Researcher: A proline just before the target's C-terminus sits among several side chains of a 65-residue minibinder. The target is a nuclear transport factor 2 family protein from Williamsia.

Target: MSKTTSTDSPDVIADAMRRNVLEVFNTTDDVARRELVEALYAPDADFYDAEGSVSGHDAIDAKIRTLQLDAPGLTFTVAVEPAVIDDLGRVSWALGPDGGPAVVSGMDVGHVRAGRFTALYTFLDPR

Starting binder: MFREFLGDEYRAYRRLARENEFDPALRQFDDYLDWADREGVDPRLVRAAVRLAMRLLKRLARARR

Predicted structure:
């Protein structure tokens, strides 16, 4: 789809960024999480993190599930609210226990079309 | 308390963080350990947290080469 077609509103992009952090990454029920992945990611979406990249709903859902299994007792929160430029959104997040300091922090950048990520990049932030 | 319980795992994490100048990440994790000690967090959860942090920090260190 050409960039000359309409771009999603900034609110739609910001909502996708927030929901990815707060809903997709925090939902541990396999059925519910898969529904969220399908709702928020394009079928051929690319997902990039420090460990490499995967594509498509099956691989993205599996990667998120594995992270959740390795992070018992930890919850994602938004550390800095989304900012949007054109069709790109950015959000800073923290992973930690409820009410306690974060264990890991980072930032996501997402390219959004029609309310869904076509690409998501996850950066680890030692700060 | 938890630093001694974690033993070599914490020492490896600290070494990796210092070698790569990830001091803010080390400080953040040390704050977590102090908090976890005060709250009486299950040691299994604390060990899982250090393992996750170490795995992610190793990936970050590799990406910077």
């Amino acid at each position: 789809m050409s960039k000359t077609t309409s771009t999603d509103s900034p609110d739609v992009i910001a909502d996708a960024m927030r929901r990815n952090v707060l809903e997709v990454f925090n939902t541990t029920d396999d059925v519910a999480r898969r529904e969220l992945v399908e709702a928020l990611y394009a079928p051929d979406a690319d997902f990039y993190d420090a460990e490499g990249s995967v594509s498509g709903h099956d691989a993205i859902d599996a990667k998120i599930r594995t992270l959740q299994l390795d992070a018992p007792g930890l919850t994602f929160t938004v550390a800095v609210e989304p900012a949007v430029i054109d069709d790109l959104g950015r959000v800073s997040w923290a992973l930690g226990p409820d009410g306690g300091p974060a264990v890991v922090s980072g930032m996501d950048v997402g390219h959004v079309r029609a309310g869904r990520f076509t690409a998501l990049y996850t950066f680890l932030d030692p700060r | 308390m938890f630093r001694e319980f974690l033993g070599d795992e914490y020492r490896a994490y600290r070494r990796l963080a210092r070698e790569n100048e990830f001091d803010p990440a080390l400080r953040q994790f040390d704050d977590y350990l102090d908090w976890a000690d005060r709250e009486g967090v299950d040691p299994r959860l604390v060990r899982a947290a250090v393992r996750l942090a170490m795995r992610l920090l190793k990936r970050l260190a590799r990406a910077r080469r």

Modeller: That proline is target P126. Binder helices 3 and 4 also cover nearby strands and loops. Every structure and outcome here is computed, not measured.

Researcher: Binder W35 lies against target P97, G99, G100 and P101, hydrogen-bonding to the G99 backbone, while binder D34 has no stable contact. Is predicted binding worse or better with D34→E + W35→Y?

Modeller: Neither, so the starting design remains the incumbent, our best so far. Tyrosine loses target G99 but covers the other three, suggesting that a smaller aromatic ring can serve this loop.

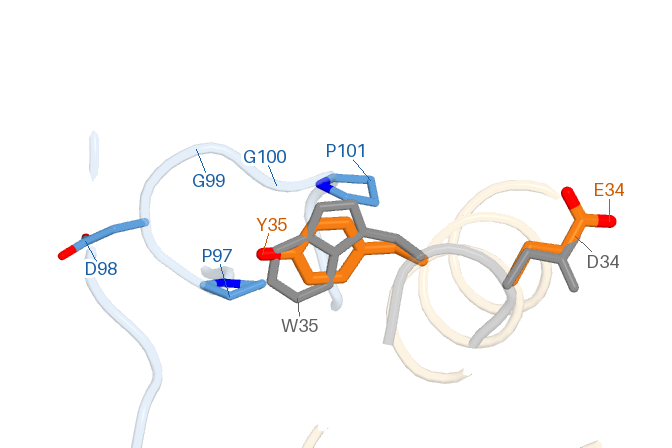
Binder D34→E + W35→Y near target P97 to P101, with old side chains gray, new ones orange and target residues blue. Each close-up shows one of several predicted models, with close polar atoms joined by dashes; the text counts only contacts that most of the models share.

Researcher: Binder P24, in helix 3, touches target R127, and R55, in helix 4, forms a salt bridge with target D70. Tag the P24→G + R55→M candidate: better, worse or tie?

Modeller: Predicted far better, and it becomes the incumbent. G24 only grazes target P126 and R127, M55 grazes D70, and binder A63 gains target A50. Glycine may let the backbone settle differently, but these light contacts don't explain the gain or apportion credit.

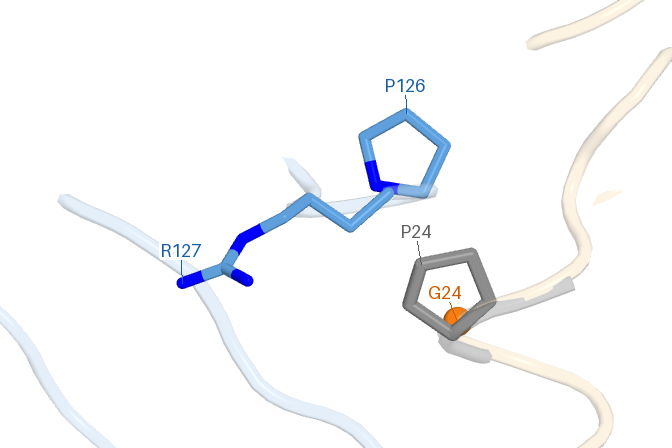
Binder P24→G beside target P126 and R127.

Researcher: In helix 4, A49 rests on target V103, and L56 on target V104 and L124. What happens to binding with A49→L + L56→Y?

Modeller: It is predicted to deteriorate sharply, with no reliable bound arrangement. Both replacements add bulk against the target's strands, so crowding is plausible, though either could be responsible.

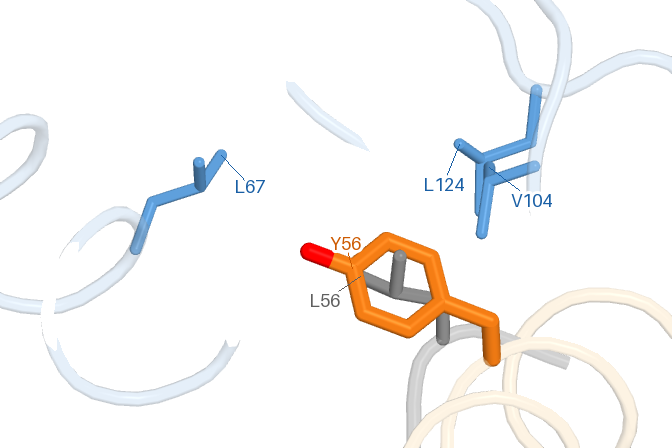
Binder L56→Y with target L67, V104 and L124.

Researcher: Binder D31 touches target P101, and binder R59 makes a salt bridge with target E51. Is the incumbent improved by D31→R + R59→A?

Modeller: It appears not; predicted binding is level, and neither is kept. R31 still meets P101, A59 skims target A50 and E51, and binder Q28 gains packing against target V103. The salt bridge may be dispensable.

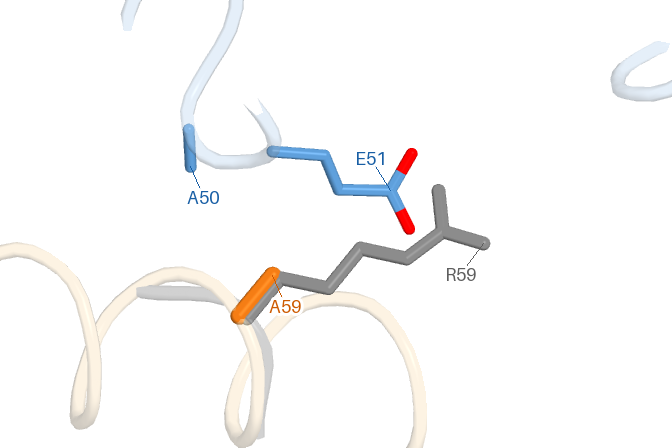
Binder R59→A beside target A50 and E51.

Researcher: L57, in helix 4, has no lasting contact with the target. Is binding worse or better with L57→F?

Modeller: Better in the prediction, so F57 joins the incumbent. Its ring reaches target V104, L124, D125 and P126, probably filling a largely nonpolar space that leucine leaves open. Binder Q28 also gains contacts with target V103 and the S105 backbone, and M55 settles against target D70.

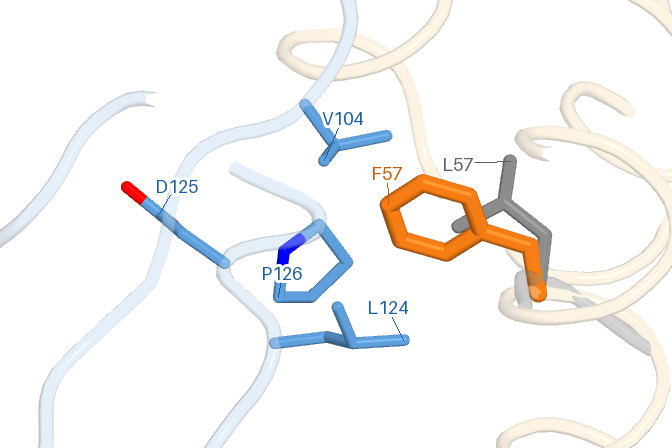
Binder L57→F with target V104, L124, D125 and P126.

Researcher: With binder M55 now against target D70, how would you tag the M55→R candidate?

Modeller: Predicted worse, so methionine stays. Arginine forms salt bridges with target E51 and D70, but binder Q28 loses its packing against V103 and V104, and binder A63 leaves A50. Exposed charge pairs compete with water and may not repay that loss. This suggests R55→M contributes to the earlier paired gain.

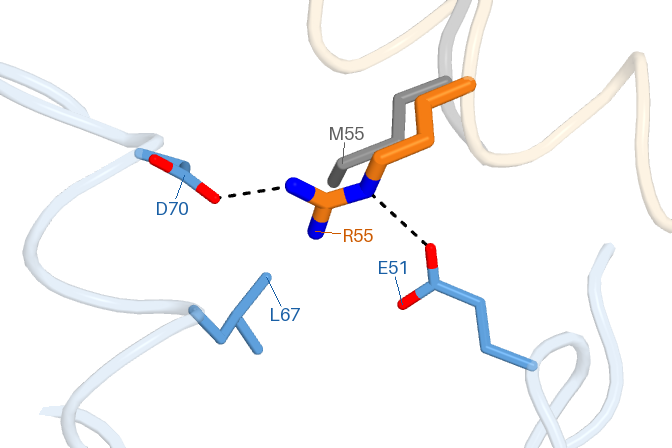
Binder M55→R with target E51, L67 and D70.

Researcher: Binder R59 still pairs with target E51. What happens when the binder carries R59→H?

Modeller: Binding is expected to stay level, and the incumbent stands. Histidine touches target A50 and E51 without a salt bridge, while binder W35 gains a hydrogen bond to the target's G99 backbone. Again, the charge pair seems to add little.

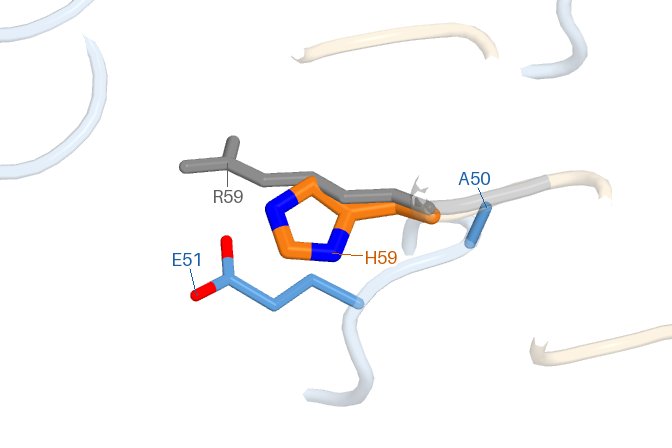
Binder R59→H beside target A50 and E51.

Researcher: L60, late in helix 4, sits against target L124 and P126. Is the binder improved by L60→A?

Modeller: It appears not; predicted binding worsens greatly. Alanine scarcely reaches target A50 and L124. Binder G24 loses a backbone hydrogen bond with P126, and Q28 loses packing against target V103 and V104. Leucine's nonpolar bulk probably helps seat the wider interface.

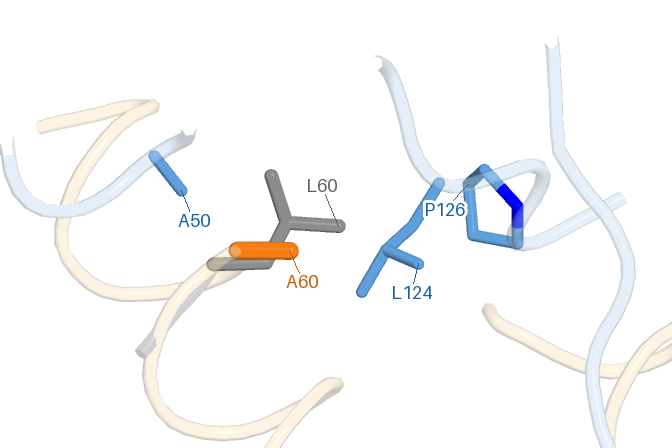
Binder L60→A with target A50, L124 and P126.

Researcher: Binder R59 has its salt bridge to target E51, and binder R64 just brushes target P126. Is binding worse or better with R59→A + R64→Q?

Modeller: Predicted better, and both enter the incumbent. A59 skims target A50 and E51, Q64 has no stable contact, and binder D23 gains a backbone hydrogen bond with P126. Since R59→A ties when paired with D31→R, Q64 may matter, but no candidate isolates it.

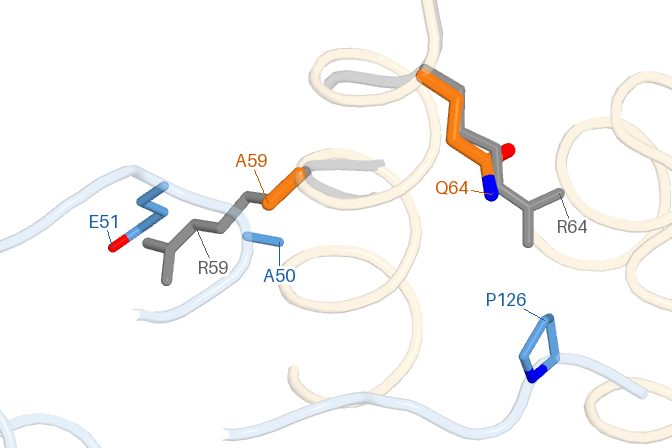
Binder R59→A + R64→Q with target A50, E51 and P126.

Researcher: Q28, in helix 3, lies along target A102, V103 and V104 and hydrogen-bonds to S105, including its backbone. Binder A59 lightly touches target A50 and E51. Is Q28→M + A59→E better, worse or a tie?

Modeller: Far worse, by prediction. Methionine keeps the packing but loses the hydrogen bonds, and E59 puts a negative charge beside target E51. Binder M55 and F57 also lose target D70 and V104, respectively. Lost bonding, repulsion or both could account for it.

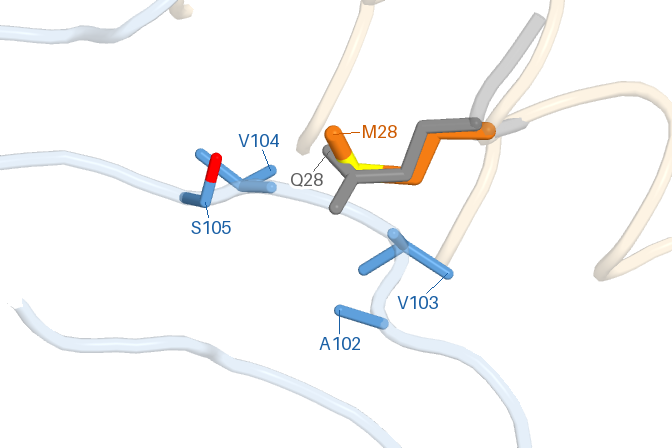
Binder Q28→M along target A102 to S105.

Researcher: Binder A25 nestles against target P126, sharing a backbone hydrogen bond, and binder L52 touches target A71. What happens with A25→Y + L52→V?

Modeller: Modelled binding deteriorates sharply. Y25 spreads over target L124 to P126 and bonds to the S105 and D125 backbones, while V52 meets target D70 instead. Binder D23 and A25 lose their bonds to P126, and Q28 its bond to the S105 backbone. The new contacts may displace more useful ones.

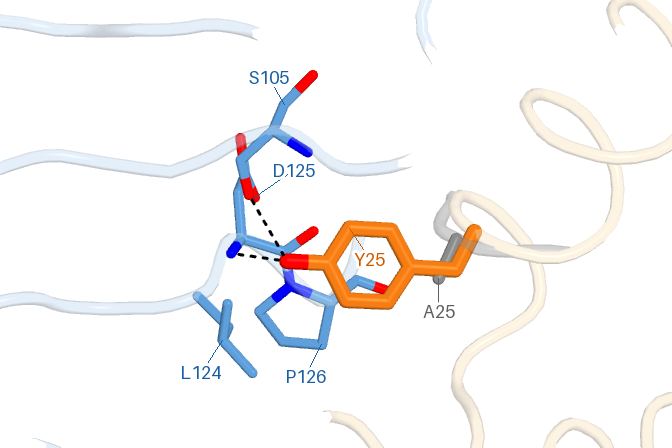
Binder A25→Y with target S105, L124, D125 and P126.

Researcher: Binder A49 meets target V103, and binder L60 covers target L124 and P126. Is the incumbent improved by A49→L + L60→K?

Modeller: It appears not; predicted binding is far worse, and no dependable complex emerges. Leucine might crowd V103, while lysine would bring charge to a nonpolar patch. Both candidates with A49→L fare badly, but each carries another replacement.

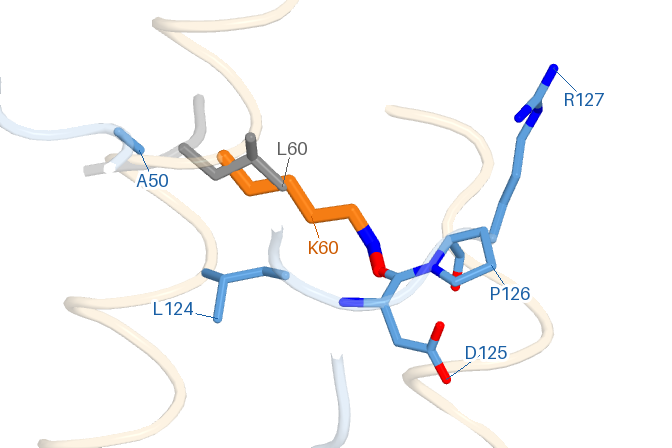
Binder L60→K with target A50 and L124 to R127.

Researcher: In helix 4, A48 touches target P72, and A53 hardly reaches target V103. Is binding worse or better with A48→V + A53→M?

Modeller: Much worse, as computed. V48 keeps P72 and M53 reaches target V103 and V104, but binder D23 and G24 lose their backbone bonds to P126. Binder Q28 trades packing against V103 for a hydrogen bond to its backbone. Added bulk may shift helix 3 out of place.

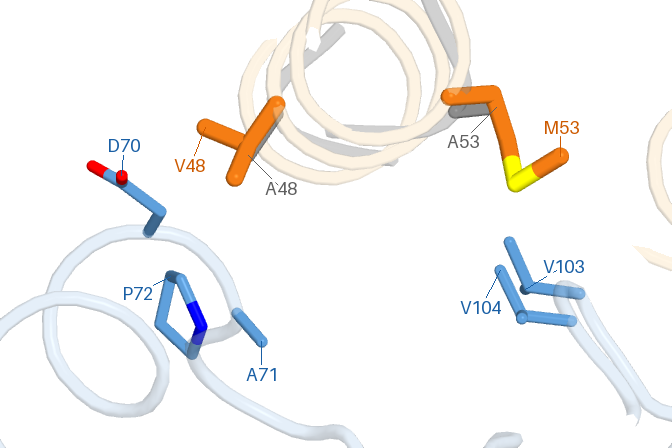
Binder A48→V + A53→M with target D70 to P72, V103 and V104.

Researcher: Binder loop residue E21 grazes target P126 and R127, while F57 covers target V104 and L124 to P126. Which tag fits E21→Y + F57→L?

Modeller: Worse, in the prediction. Neither new side chain holds a target contact, and binder D23 loses its bond to P126. Given the isolated benefit of L57→F, removing that ring is the likelier cause.

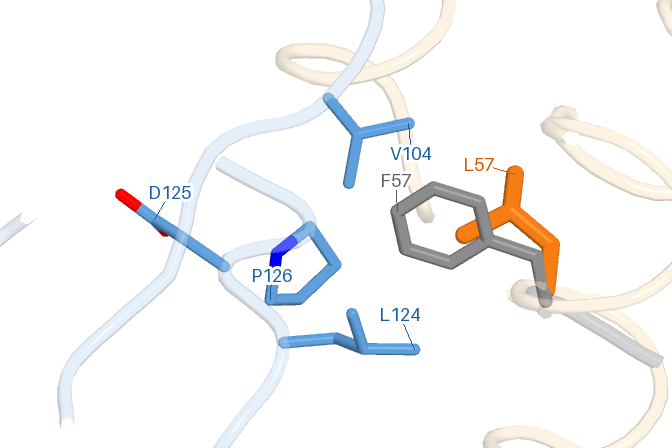
Binder F57→L with target V104, L124, D125 and P126.

Researcher: Binder D23 bonds backbone to backbone with target P126, and binder L60 rests on L124 and P126. What happens with D23→I + L60→R?

Modeller: Predicted binding falls steeply. I23 only brushes target R127. R60 keeps L124 and bonds to the P126 backbone, but sits near positively charged R127. Binder F22 leaves P126, A25 loses its bond there, and G24 bonds to R127 instead. Repulsion may help rearrange this end of the interface, though I23 could contribute.

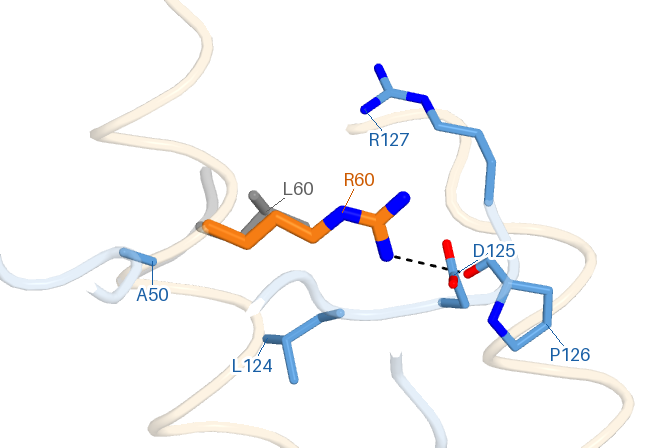
Binder L60→R with target A50 and L124 to R127.

Researcher: Binder W35 covers target P97 and G99 to P101, while binder A53 just reaches target V103. Is the binder improved by W35→H + A53→R?

Modeller: It appears not; the prediction is far worse, with no trustworthy placement to read contacts from. Histidine offers the loop less surface, and arginine may force a long, charged chain against nonpolar V103.

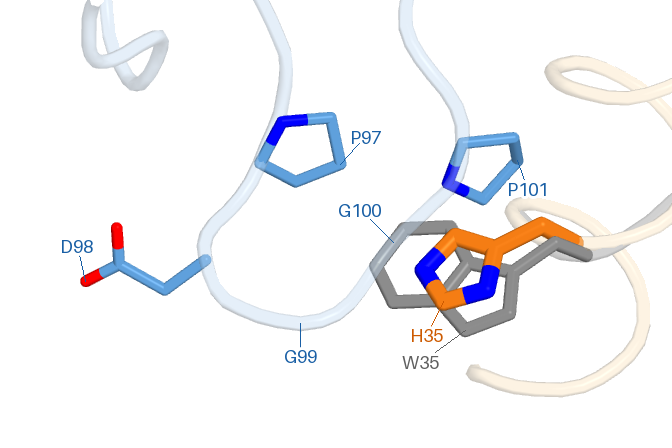
Binder W35→H beside target P97 to P101.

Researcher: Binder D23 has its backbone bond to target P126, and Q28 lines target A102 to V104 while bonding to S105. Is binding worse or better with D23→W + Q28→F?

Modeller: Predicted far worse. W23 keeps the backbone bond, but F28 merely grazes target A102, V103 and S105. Binder A25, D31 and M55 lose packing too. Phenylalanine cannot supply glutamine's hydrogen bonds, making it the stronger suspect, though it is not isolated.

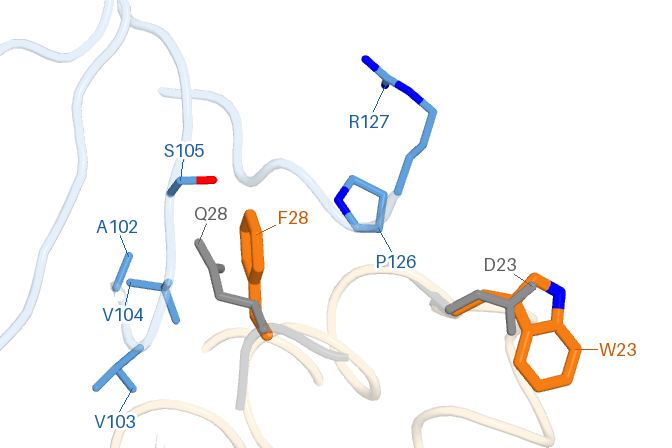
Binder D23→W + Q28→F with target A102 to S105, P126 and R127.

Researcher: Binder A25 touches and bonds to target P126, and binder L56 lies on target V104 and L124. Tag A25→Y + L56→V: better, worse or tie?

Modeller: Far worse, as modelled. V56 keeps both partners, and Y25 contacts target D125 to R127, hydrogen-bonding to D125. However, binder positions 23 to 25 lose their backbone bonds to P126, and F22 loses its contact. Both Y25 candidates disturb this bonding, suggesting that tyrosine is too large here.

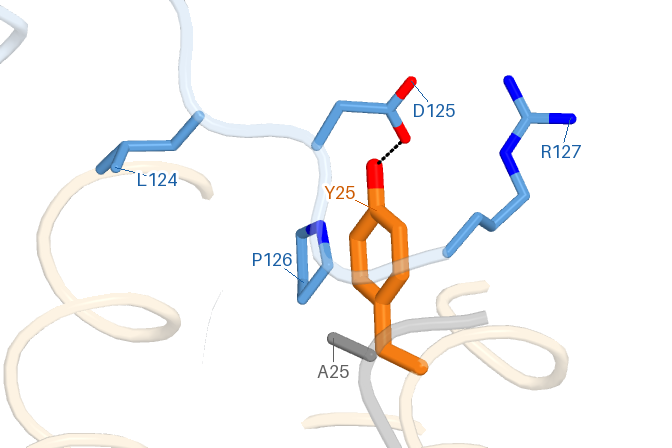
Binder A25→Y with target L124 to R127.

Researcher: Which candidate ranks best overall?

Modeller: The one carrying P24→G + R55→M + L57→F + R59→A + R64→Q. It is predicted to bind far better than the start, with a confidently modelled interface.

Its sequence: MFREFLGDEYRAYRRLARENEFDGALRQFDDYLDWADREGVDPRLVRAAVRLAMMLFKALARAQR

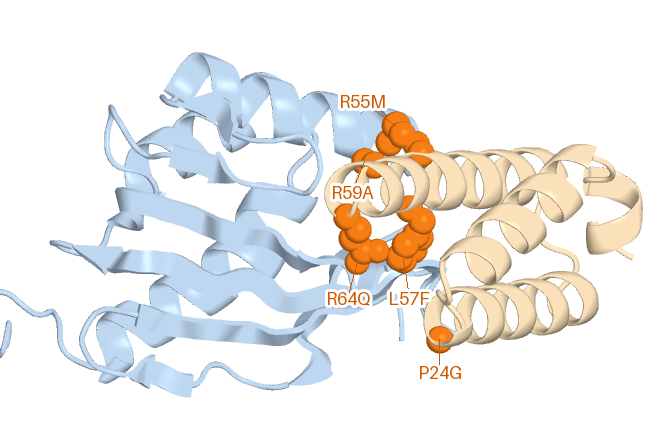
The whole final complex, with the target pale blue, the binder pale orange and side chains that differ from the start as orange spheres.

Researcher: What does this target want from a binder?

Modeller: The predictions favor nonpolar cover over target V104, L124 and P126, supplied by binder L56, F57 and L60, with single replacements supporting F57 and L60. They also favor backbone hydrogen bonds from binder positions 23 to 25 to P126, with small residues at 24 and 25.

On helix 3, they favor glutamine at 28 for bonding to target S105, and tryptophan or tyrosine at 35 against the target's proline and glycine loop. On helix 4, methionine is preferred to arginine at 55, and 59 needs no salt bridge.

The warnings come mostly from paired replacements, so they are less certain. The predictions favor avoiding bulk at binder 25, 49 and 53, negative charge at 59 beside target E51, and a tiny or positively charged side chain at 60. Extra contacts seem a poor trade when they disturb the backbone bonds to target P126.